A nanobody against the ferric uptake regulation protein

The nanobody covers a surface of the ferric uptake regulation protein from the PVC group that spans two helices, the loop between them, and a set of strands with a cysteine-containing turn. Every structure and binding effect described here is computed, and none is measured.

Target sequence: MGRLLEESKVRFDEYLRDKNLRRSARRDKVVDAFLRTERHLSIQELYDLVRKKDKDIGYATVARAVGLMTEAGLCREVDFGEGLTRYEHEYGHEHHDHLVCTGCGAFVEIYSPKLERLQAKLVEEHGYVEESHKLNIFGICPKCQKKQK

Starting nanobody, numbered sequentially along the chain: QVQLQESGGGLVQPGGSLRLSCAASGFTSSIVAVGWFRQAPGKEREFVAASIINIPFSNYADSVKGRFTISTDNAKNTVYLQMNSLNSGDTAVYYCAAMLLIGQPLTDPDSYNYWGQGTQVTVSS

The predicted pose of the binder on its target:
Amino acid sequence: MGRLLEESKVRFDEYLRDKNLRRSARRDKVVDAFLRTERHLSIQELYDLVRKKDKDIGYATVARAVGLMTEAGLCREVDFGEGLTRYEHEYGHEHHDHLVCTGCGAFVEIYSPKLERLQAKLVEEHGYVEESHKLNIFGICPKCQKKQK
Amino acid sequence: QVQLQESGGGLVQPGGSLRLSCAASGFTSSIVAVGWFRQAPGKEREFVAASIINIPFSNYADSVKGRFTISTDNAKNTVYLQMNSLNSGDTAVYYCAAMLLIGQPLTDPDSYNYWGQGTQVTVSS
Repeated sequence: MGRLLEESKVRFDEYLRDKNLRRSARRDKVVDAFLRTERHLSIQELYDLVRKKDKDIGYATVARAVGLMTEAGLCREVDFGEGLTRYEHEYGHEHHDHLVCTGCGAFVEIYSPKLERLQAKLVEEHGYVEESHKLNIFGICPKCQKKQK
Repeated sequence: QVQLQESGGGLVQPGGSLRLSCAASGFTSSIVAVGWFRQAPGKEREFVAASIINIPFSNYADSVKGRFTISTDNAKNTVYLQMNSLNSGDTAVYYCAAMLLIGQPLTDPDSYNYWGQGTQVTVSS
């Protein structure tokens, strides 16, 4: 689980406290599933993902969780002209940095404010206006290190 | 929901080549990784190859490294498996699969959310 994922969950918990809302194990599963995706998802797609791990979850629970995440600033509505509302990450989602395990292919999103500042400094030092960036770090995850040889 | 349909299987002689295709349809924008698995009669489904969408990384089972190549055409929502230097050990039903959640191993079939129906590859000796 990446640092951005933990920060996003903390931000969401802070929002719930500010609104005097209780935590919910099922809502936590929905939030976790959303934060682990990098792509724009509809409520139906998120529902399908969560149901694979919690068969009893209701569509309305997923829809409400997305609404709360939107209010908390974790995601926003987007429209790609399909007639279907999709949701993209909003909080901390300006970066596309990943760790990738070359052993098993597991990959996670990573975030470091220090790294982002260094990247921005390098862009400025060369006189560029940054439009986007992508950083992939390839290595061996702890699980694959234990299986080495 | 995502639908996957494989094609390109068939009968081939040892040393021959085949190219499998997997067409994805439905809400494909949520796919983060794609993979190929295979299952021989009486055996469990085993990992063959996988690729991460928009990250230049592919993972291969040791038994197929150097012989098989996974590739994707995101404009066509299609995943390919080029299989060269085929031998009798490659005879199996081949399945493509799509993964929607990051952080899971590409080599584990439980990591994948959607599966195709399978296409038979038979290498005659």

Each mutant is compared with the parent, the best design up to that point. Replacements are always in the nanobody.

The first mutant is S30->T, in CDR1, where serine grazes target R39, H40, L41, E45 and R86. Predicted binding is essentially unchanged, and the parent stays. Threonine finds no lasting contact, suggesting that this side chain contributes little.

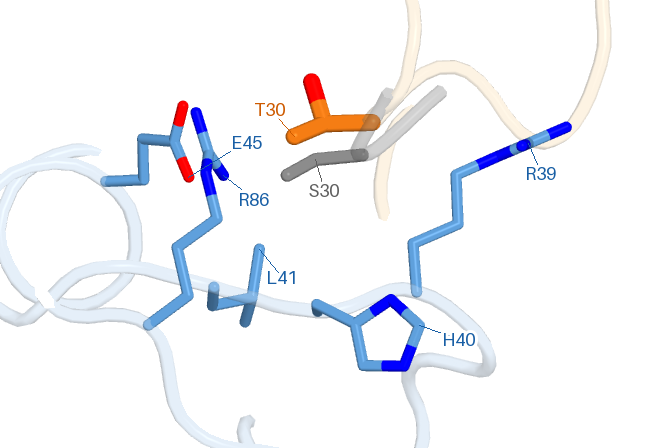
S30->T near target R39, H40, L41, E45 and R86, with the old side chain gray, the new one orange and target residues blue. Here and below, any dashes link polar atoms that lie close in one sampled model; some don't hold up in repeat predictions, and the text doesn't count them.

In S29->T/I55->V, the CDR1 serine hydrogen-bonds through its backbone to target R39, and the CDR2 isoleucine lies against target H98, V100, F107, N136 and F138. Predicted binding is weaker, so both are dropped. The mutant has no reliable placement on the target. Valine may be too short for this largely hydrophobic patch, though threonine could also be responsible.

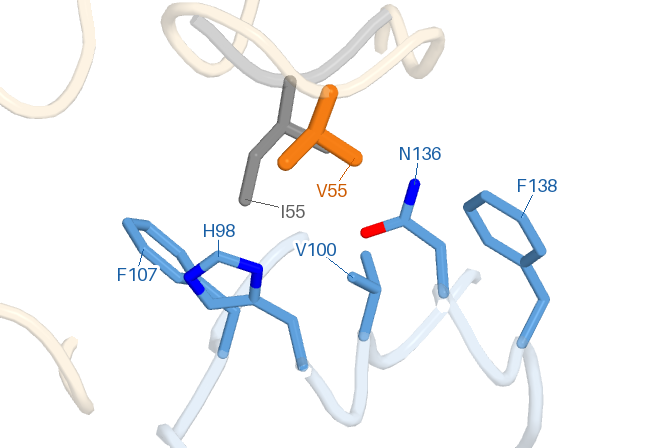
I55->V with target H98, V100, F107, N136 and F138.

F57->L/N59->H alters CDR2, where phenylalanine rests on target V100, T102, G105 and F138, and asparagine hydrogen-bonds to the target G103 backbone. The pair weakens predicted binding and is discarded. The binding geometry becomes uncertain, perhaps through loss of the flat ring, the amide's hydrogen bond, or both.

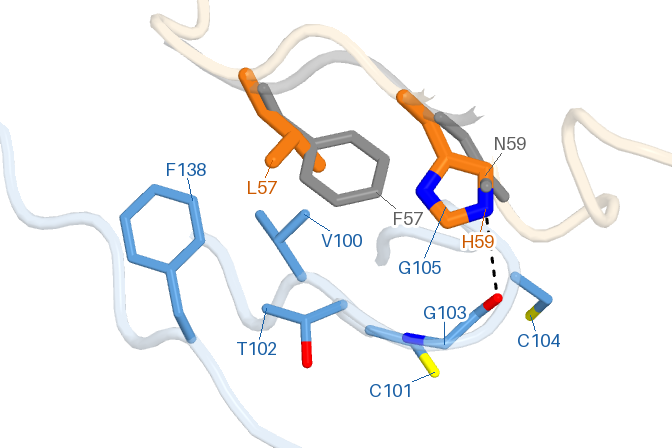
F57->L/N59->H with target V100 through G105 and F138.

I102->N/Q104->E is in CDR3. Isoleucine pairs backbone to backbone with target R36 and leans on R36, E38 and F107, while glutamine only brushes target K53, G105 and A106. Predicted binding is stronger, and this becomes the parent. N102 keeps the pairing and adds hydrogen bonds with E38 and R36, and E104 forms a salt bridge with R36. Nearby, nanobody I31 loses its bond to target R39. Polar groups probably suit this charged patch, but the two replacements share the credit.

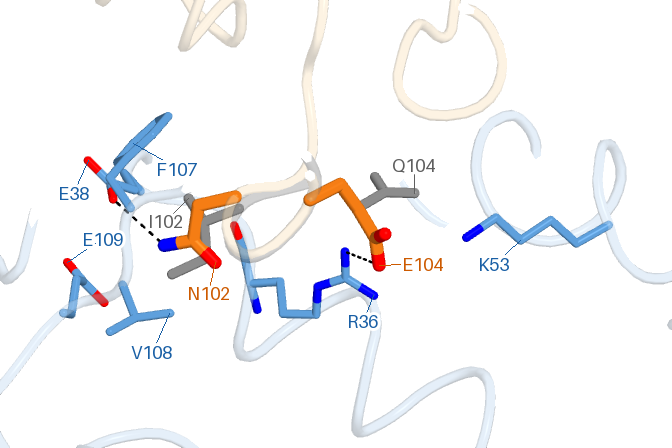
I102->N/Q104->E with target R36, E38, K53, F107, V108 and E109.

N102->V/N113->D replaces that new asparagine, bonded to target R36 and E38, and another in CDR3 whose backbone bonds to target K52. The result is weaker predicted binding, and neither is kept. D113 retains its bond and touches target L49. V102 preserves the backbone pairing but cannot hydrogen-bond to E38, a plausible cost.

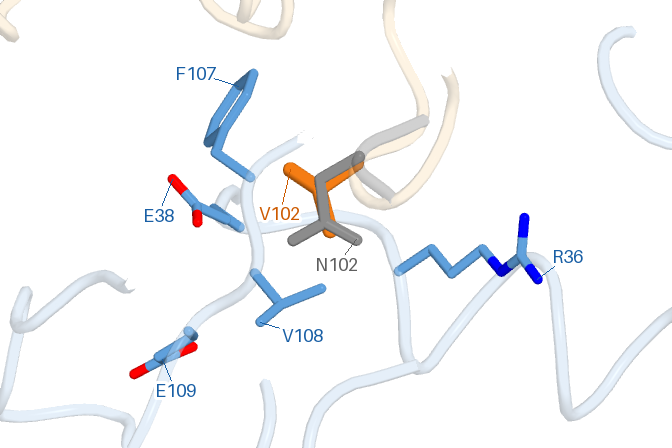
N102->V with target R36, E38, F107, V108 and E109.

S30->V/L100->I changes a serine that skims target R39 and H40 and a CDR3 leucine that sits against target L49. Predicted binding comes out weaker, leaving the parent in place. V30 reaches target L41 and I100 still meets L49, so the contacts do not explain the decline.

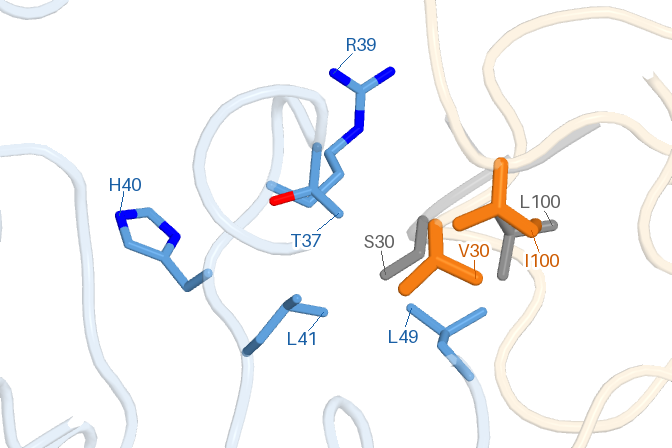
S30->V/L100->I with target T37, R39, H40, L41 and L49.

In I52->M/G103->Y, both old residues meet target F107, the CDR2 isoleucine by close contact and the CDR3 glycine by a backbone-to-backbone hydrogen bond. Predicted binding is much weaker, and the pair is rejected. No dependable complex emerges. A tyrosine ring may not fit where the backbones approach so closely, although methionine's part is unresolved.

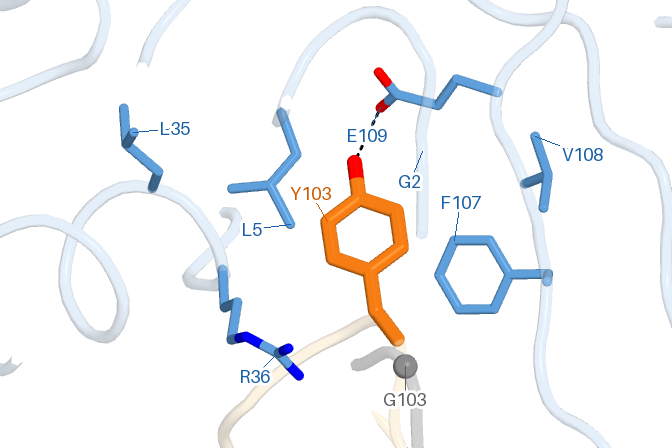
G103->Y with target G2, L5, L35, R36, F107, V108 and E109.

V32->L/F57->Y enlarges a CDR1 valine touching target E38 and F107 and the phenylalanine lying on target V100, T102, G105 and F138. With stronger predicted binding, this mutant takes over as parent. L32 keeps valine's partners. Y57 hydrogen-bonds to the backbone of T102 and G105, while nanobody P56 takes up the F138 contact. A ring with a hydroxyl appears to suit the turn's exposed backbone, though leucine may contribute too.

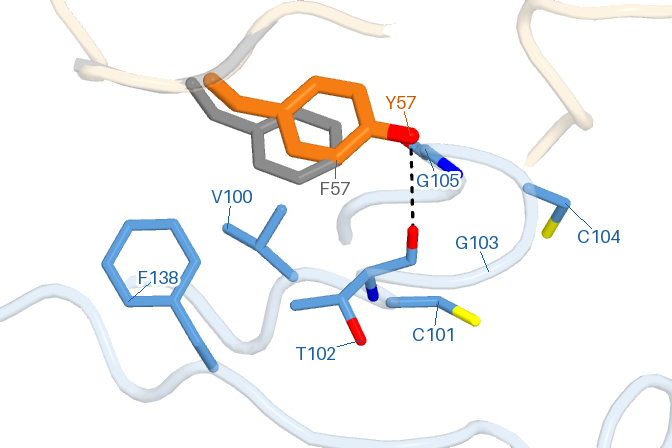
F57->Y with target V100 through G105 and F138.

M99->L/D108->E involves a CDR3 methionine that just reaches target F107 and an aspartate with no persistent target contact. Predicted binding strengthens, and both are carried forward. L99 settles against F107, while E108 stays clear of the target. A snugger hydrophobic fit is the likelier explanation, but neither replacement is tested alone.

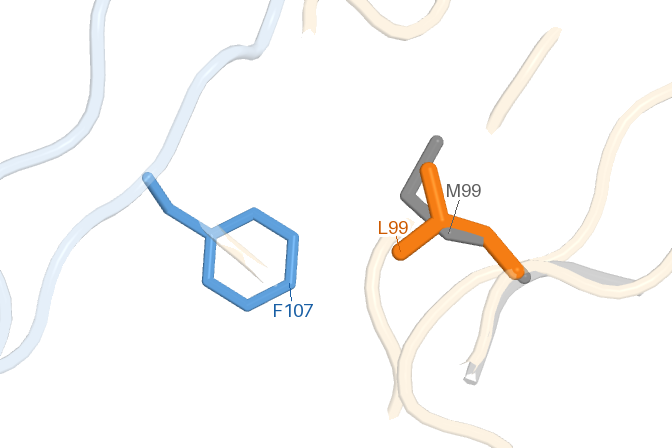
M99->L with target F107.

F27->K/N102->E replaces a CDR1 ring lying on target L41 and E45 and the asparagine engaging target R36, E38 and F107. Predicted binding is far weaker, so the parent stands. The nanobody's position cannot be assigned with confidence. Glutamate may be repelled by E38, and lysine may cover L41 poorly.

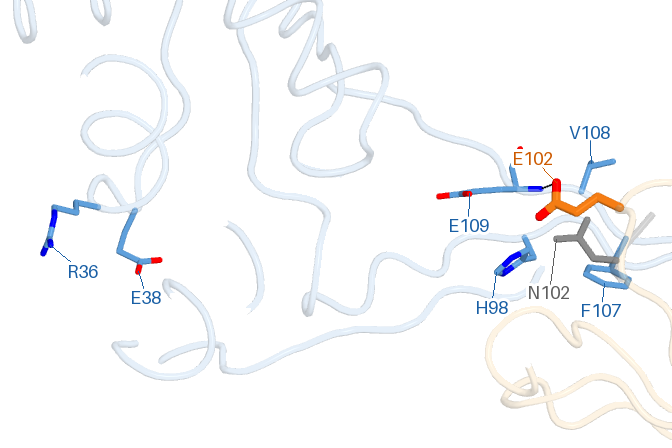
N102->E with target R36, E38, H98, F107, V108 and E109.

S30->G removes the side chain that lightly touches target R39 and H40. Predicted binding is stronger, making this the parent. Glycine only grazes R39, so no new contact accounts for the gain. Its flexibility may let CDR1 relax in a way that serine, threonine and valine do not.

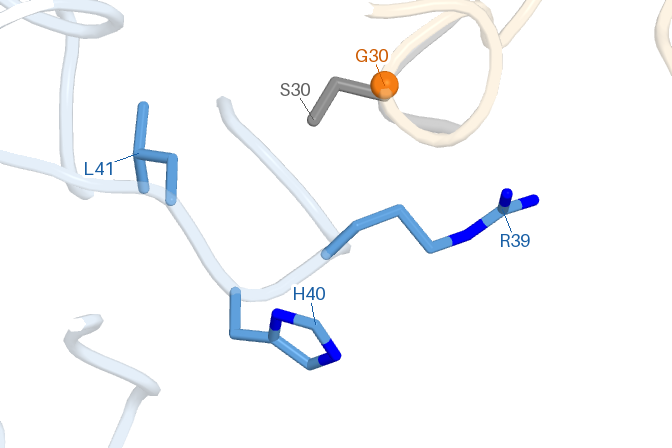
S30->G with target R39, H40 and L41.

N102->R changes only the asparagine that bonds to target R36 and E38 and rests on F107. This leaves predicted binding much weaker, and asparagine is retained. Arginine keeps the backbone bonds to R36, bonds to the target T37 backbone and forms salt bridges with target E38 and E109. These contacts do not explain the outcome, though confining a long, charged side chain may cost more than they return.

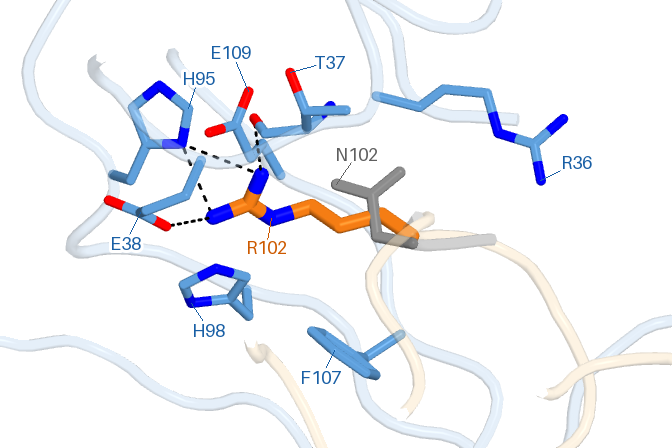
N102->R with target R36, T37, E38, H95, H98, F107 and E109.

I31->M/L32->F alters neighbors in CDR1, an isoleucine glancing off target R39 and a leucine nestled against target E38, R39 and F107. Far weaker predicted binding rules the pair out. The modelled arrangement is unreliable. Phenylalanine may crowd a space that accepts valine or leucine, but methionine cannot be excluded as the cause.

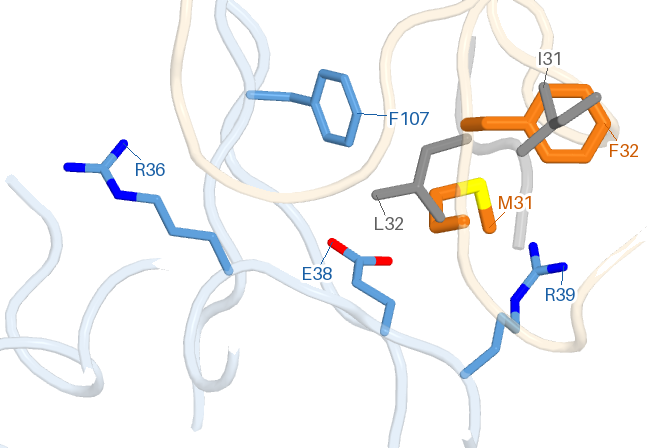
I31->M/L32->F laid onto the parent's pose, with target R36, E38, R39 and F107.

In N54->G/L106->F, the CDR2 asparagine bonds through its backbone to target K134, and the CDR3 leucine pairs with the target C104 backbone and touches G105. Predicted binding weakens sharply, and neither is adopted. F106 keeps leucine's contacts, but the K134 bond disappears and nanobody P56 leaves target F138. Glycine may loosen CDR2, though the added ring could also matter.

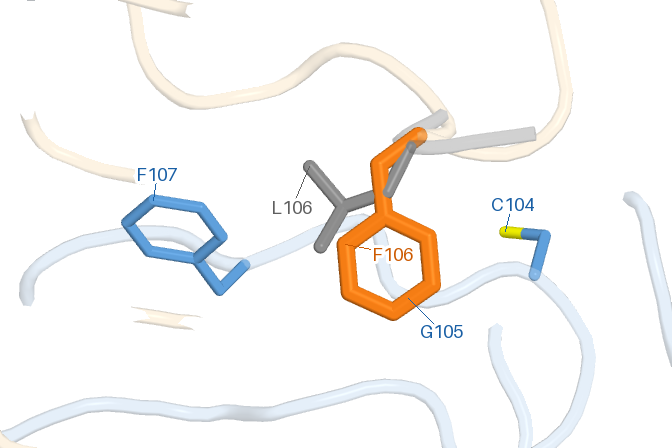
L106->F with target C104, G105 and F107.

I53->V/Y112->F changes residues in CDR2 and CDR3 that have no regular contact with the target. Predicted binding is about the same, and the parent is kept. V53 stays clear and F112 merely brushes target K53, consistent with peripheral positions that tolerate conservative replacements.

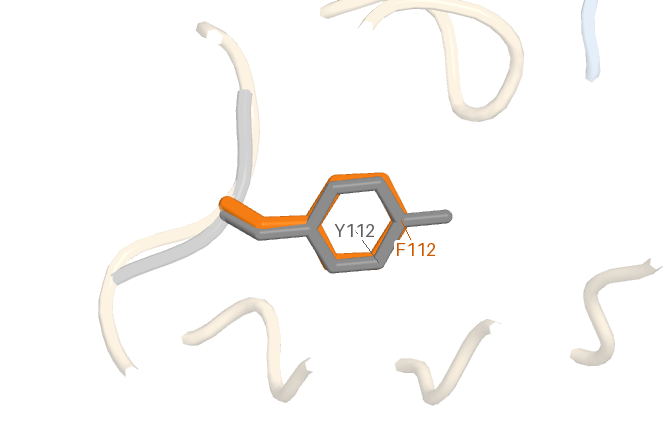
Y112->F, with no target residue close enough to draw.

T107->V/Y114->W replaces CDR3 residues that rest on target C104 and K52, respectively. Predicted binding is much weaker, and both are set aside. V107 only skims C104, and W114 loses steady contact. Losing threonine's hydroxyl or adding the larger ring may shift the loop.

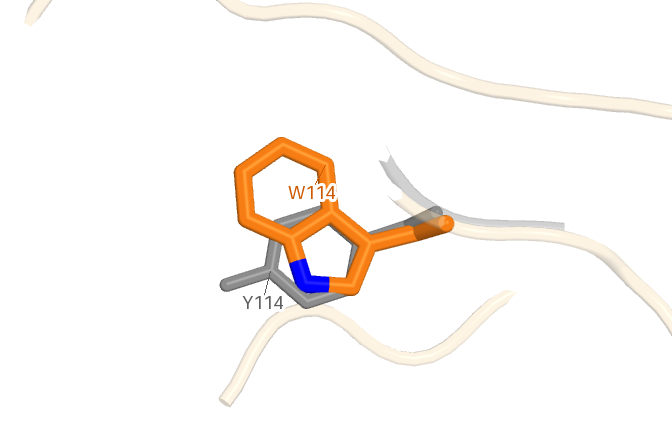
Y114->W with the parent laid onto the new pose and no target residue close enough to draw.

The best design is the S30->G mutant, which in full carries S30->G/V32->L/F57->Y/M99->L/I102->N/Q104->E/D108->E. Its predicted binding is far stronger than the starting nanobody's, and its interface is modelled with confidence.

Final sequence: QVQLQESGGGLVQPGGSLRLSCAASGFTSGILAVGWFRQAPGKEREFVAASIINIPYSNYADSVKGRFTISTDNAKNTVYLQMNSLNSGDTAVYYCAALLLNGEPLTEPDSYNYWGQGTQVTVSS

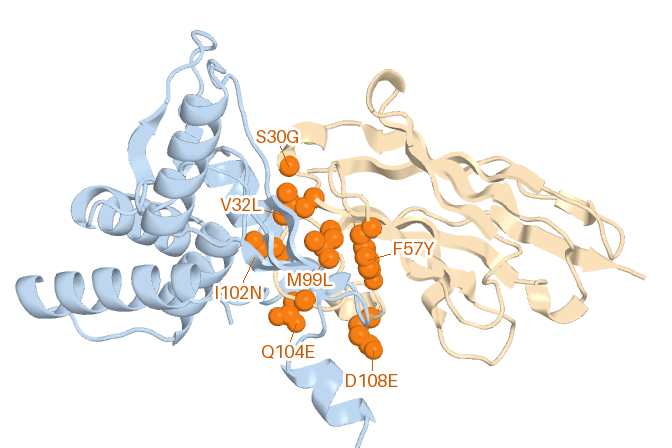
The final complex, with the target pale blue, the nanobody pale orange and side chains that differ from the start as orange spheres.

The predictions favor a binder that surrounds target F107 with medium-sized aliphatic side chains, here L32, I52 and L99, and pairs its CDR3 backbone with target R36, F107 and C104 through N102, G103 and L106. Beside target R36 and E38, they favor a compact neutral amide at nanobody position 102 and an acid at 104. On the strands and turn they favor I55 against target V100 and F138, with Y57 bonding to exposed backbone. Nanobody F27 and L100 cover target L41 and L49, and glycine is preferred at 30.

The clearest thing to avoid is arginine at 102, despite its salt bridges. Evidence from paired replacements also argues, less firmly, against valine or glutamate at 102, large rings at 32 or 103, smaller side chains at 54, 55 or 57, and changes to F27, T107 or Y114.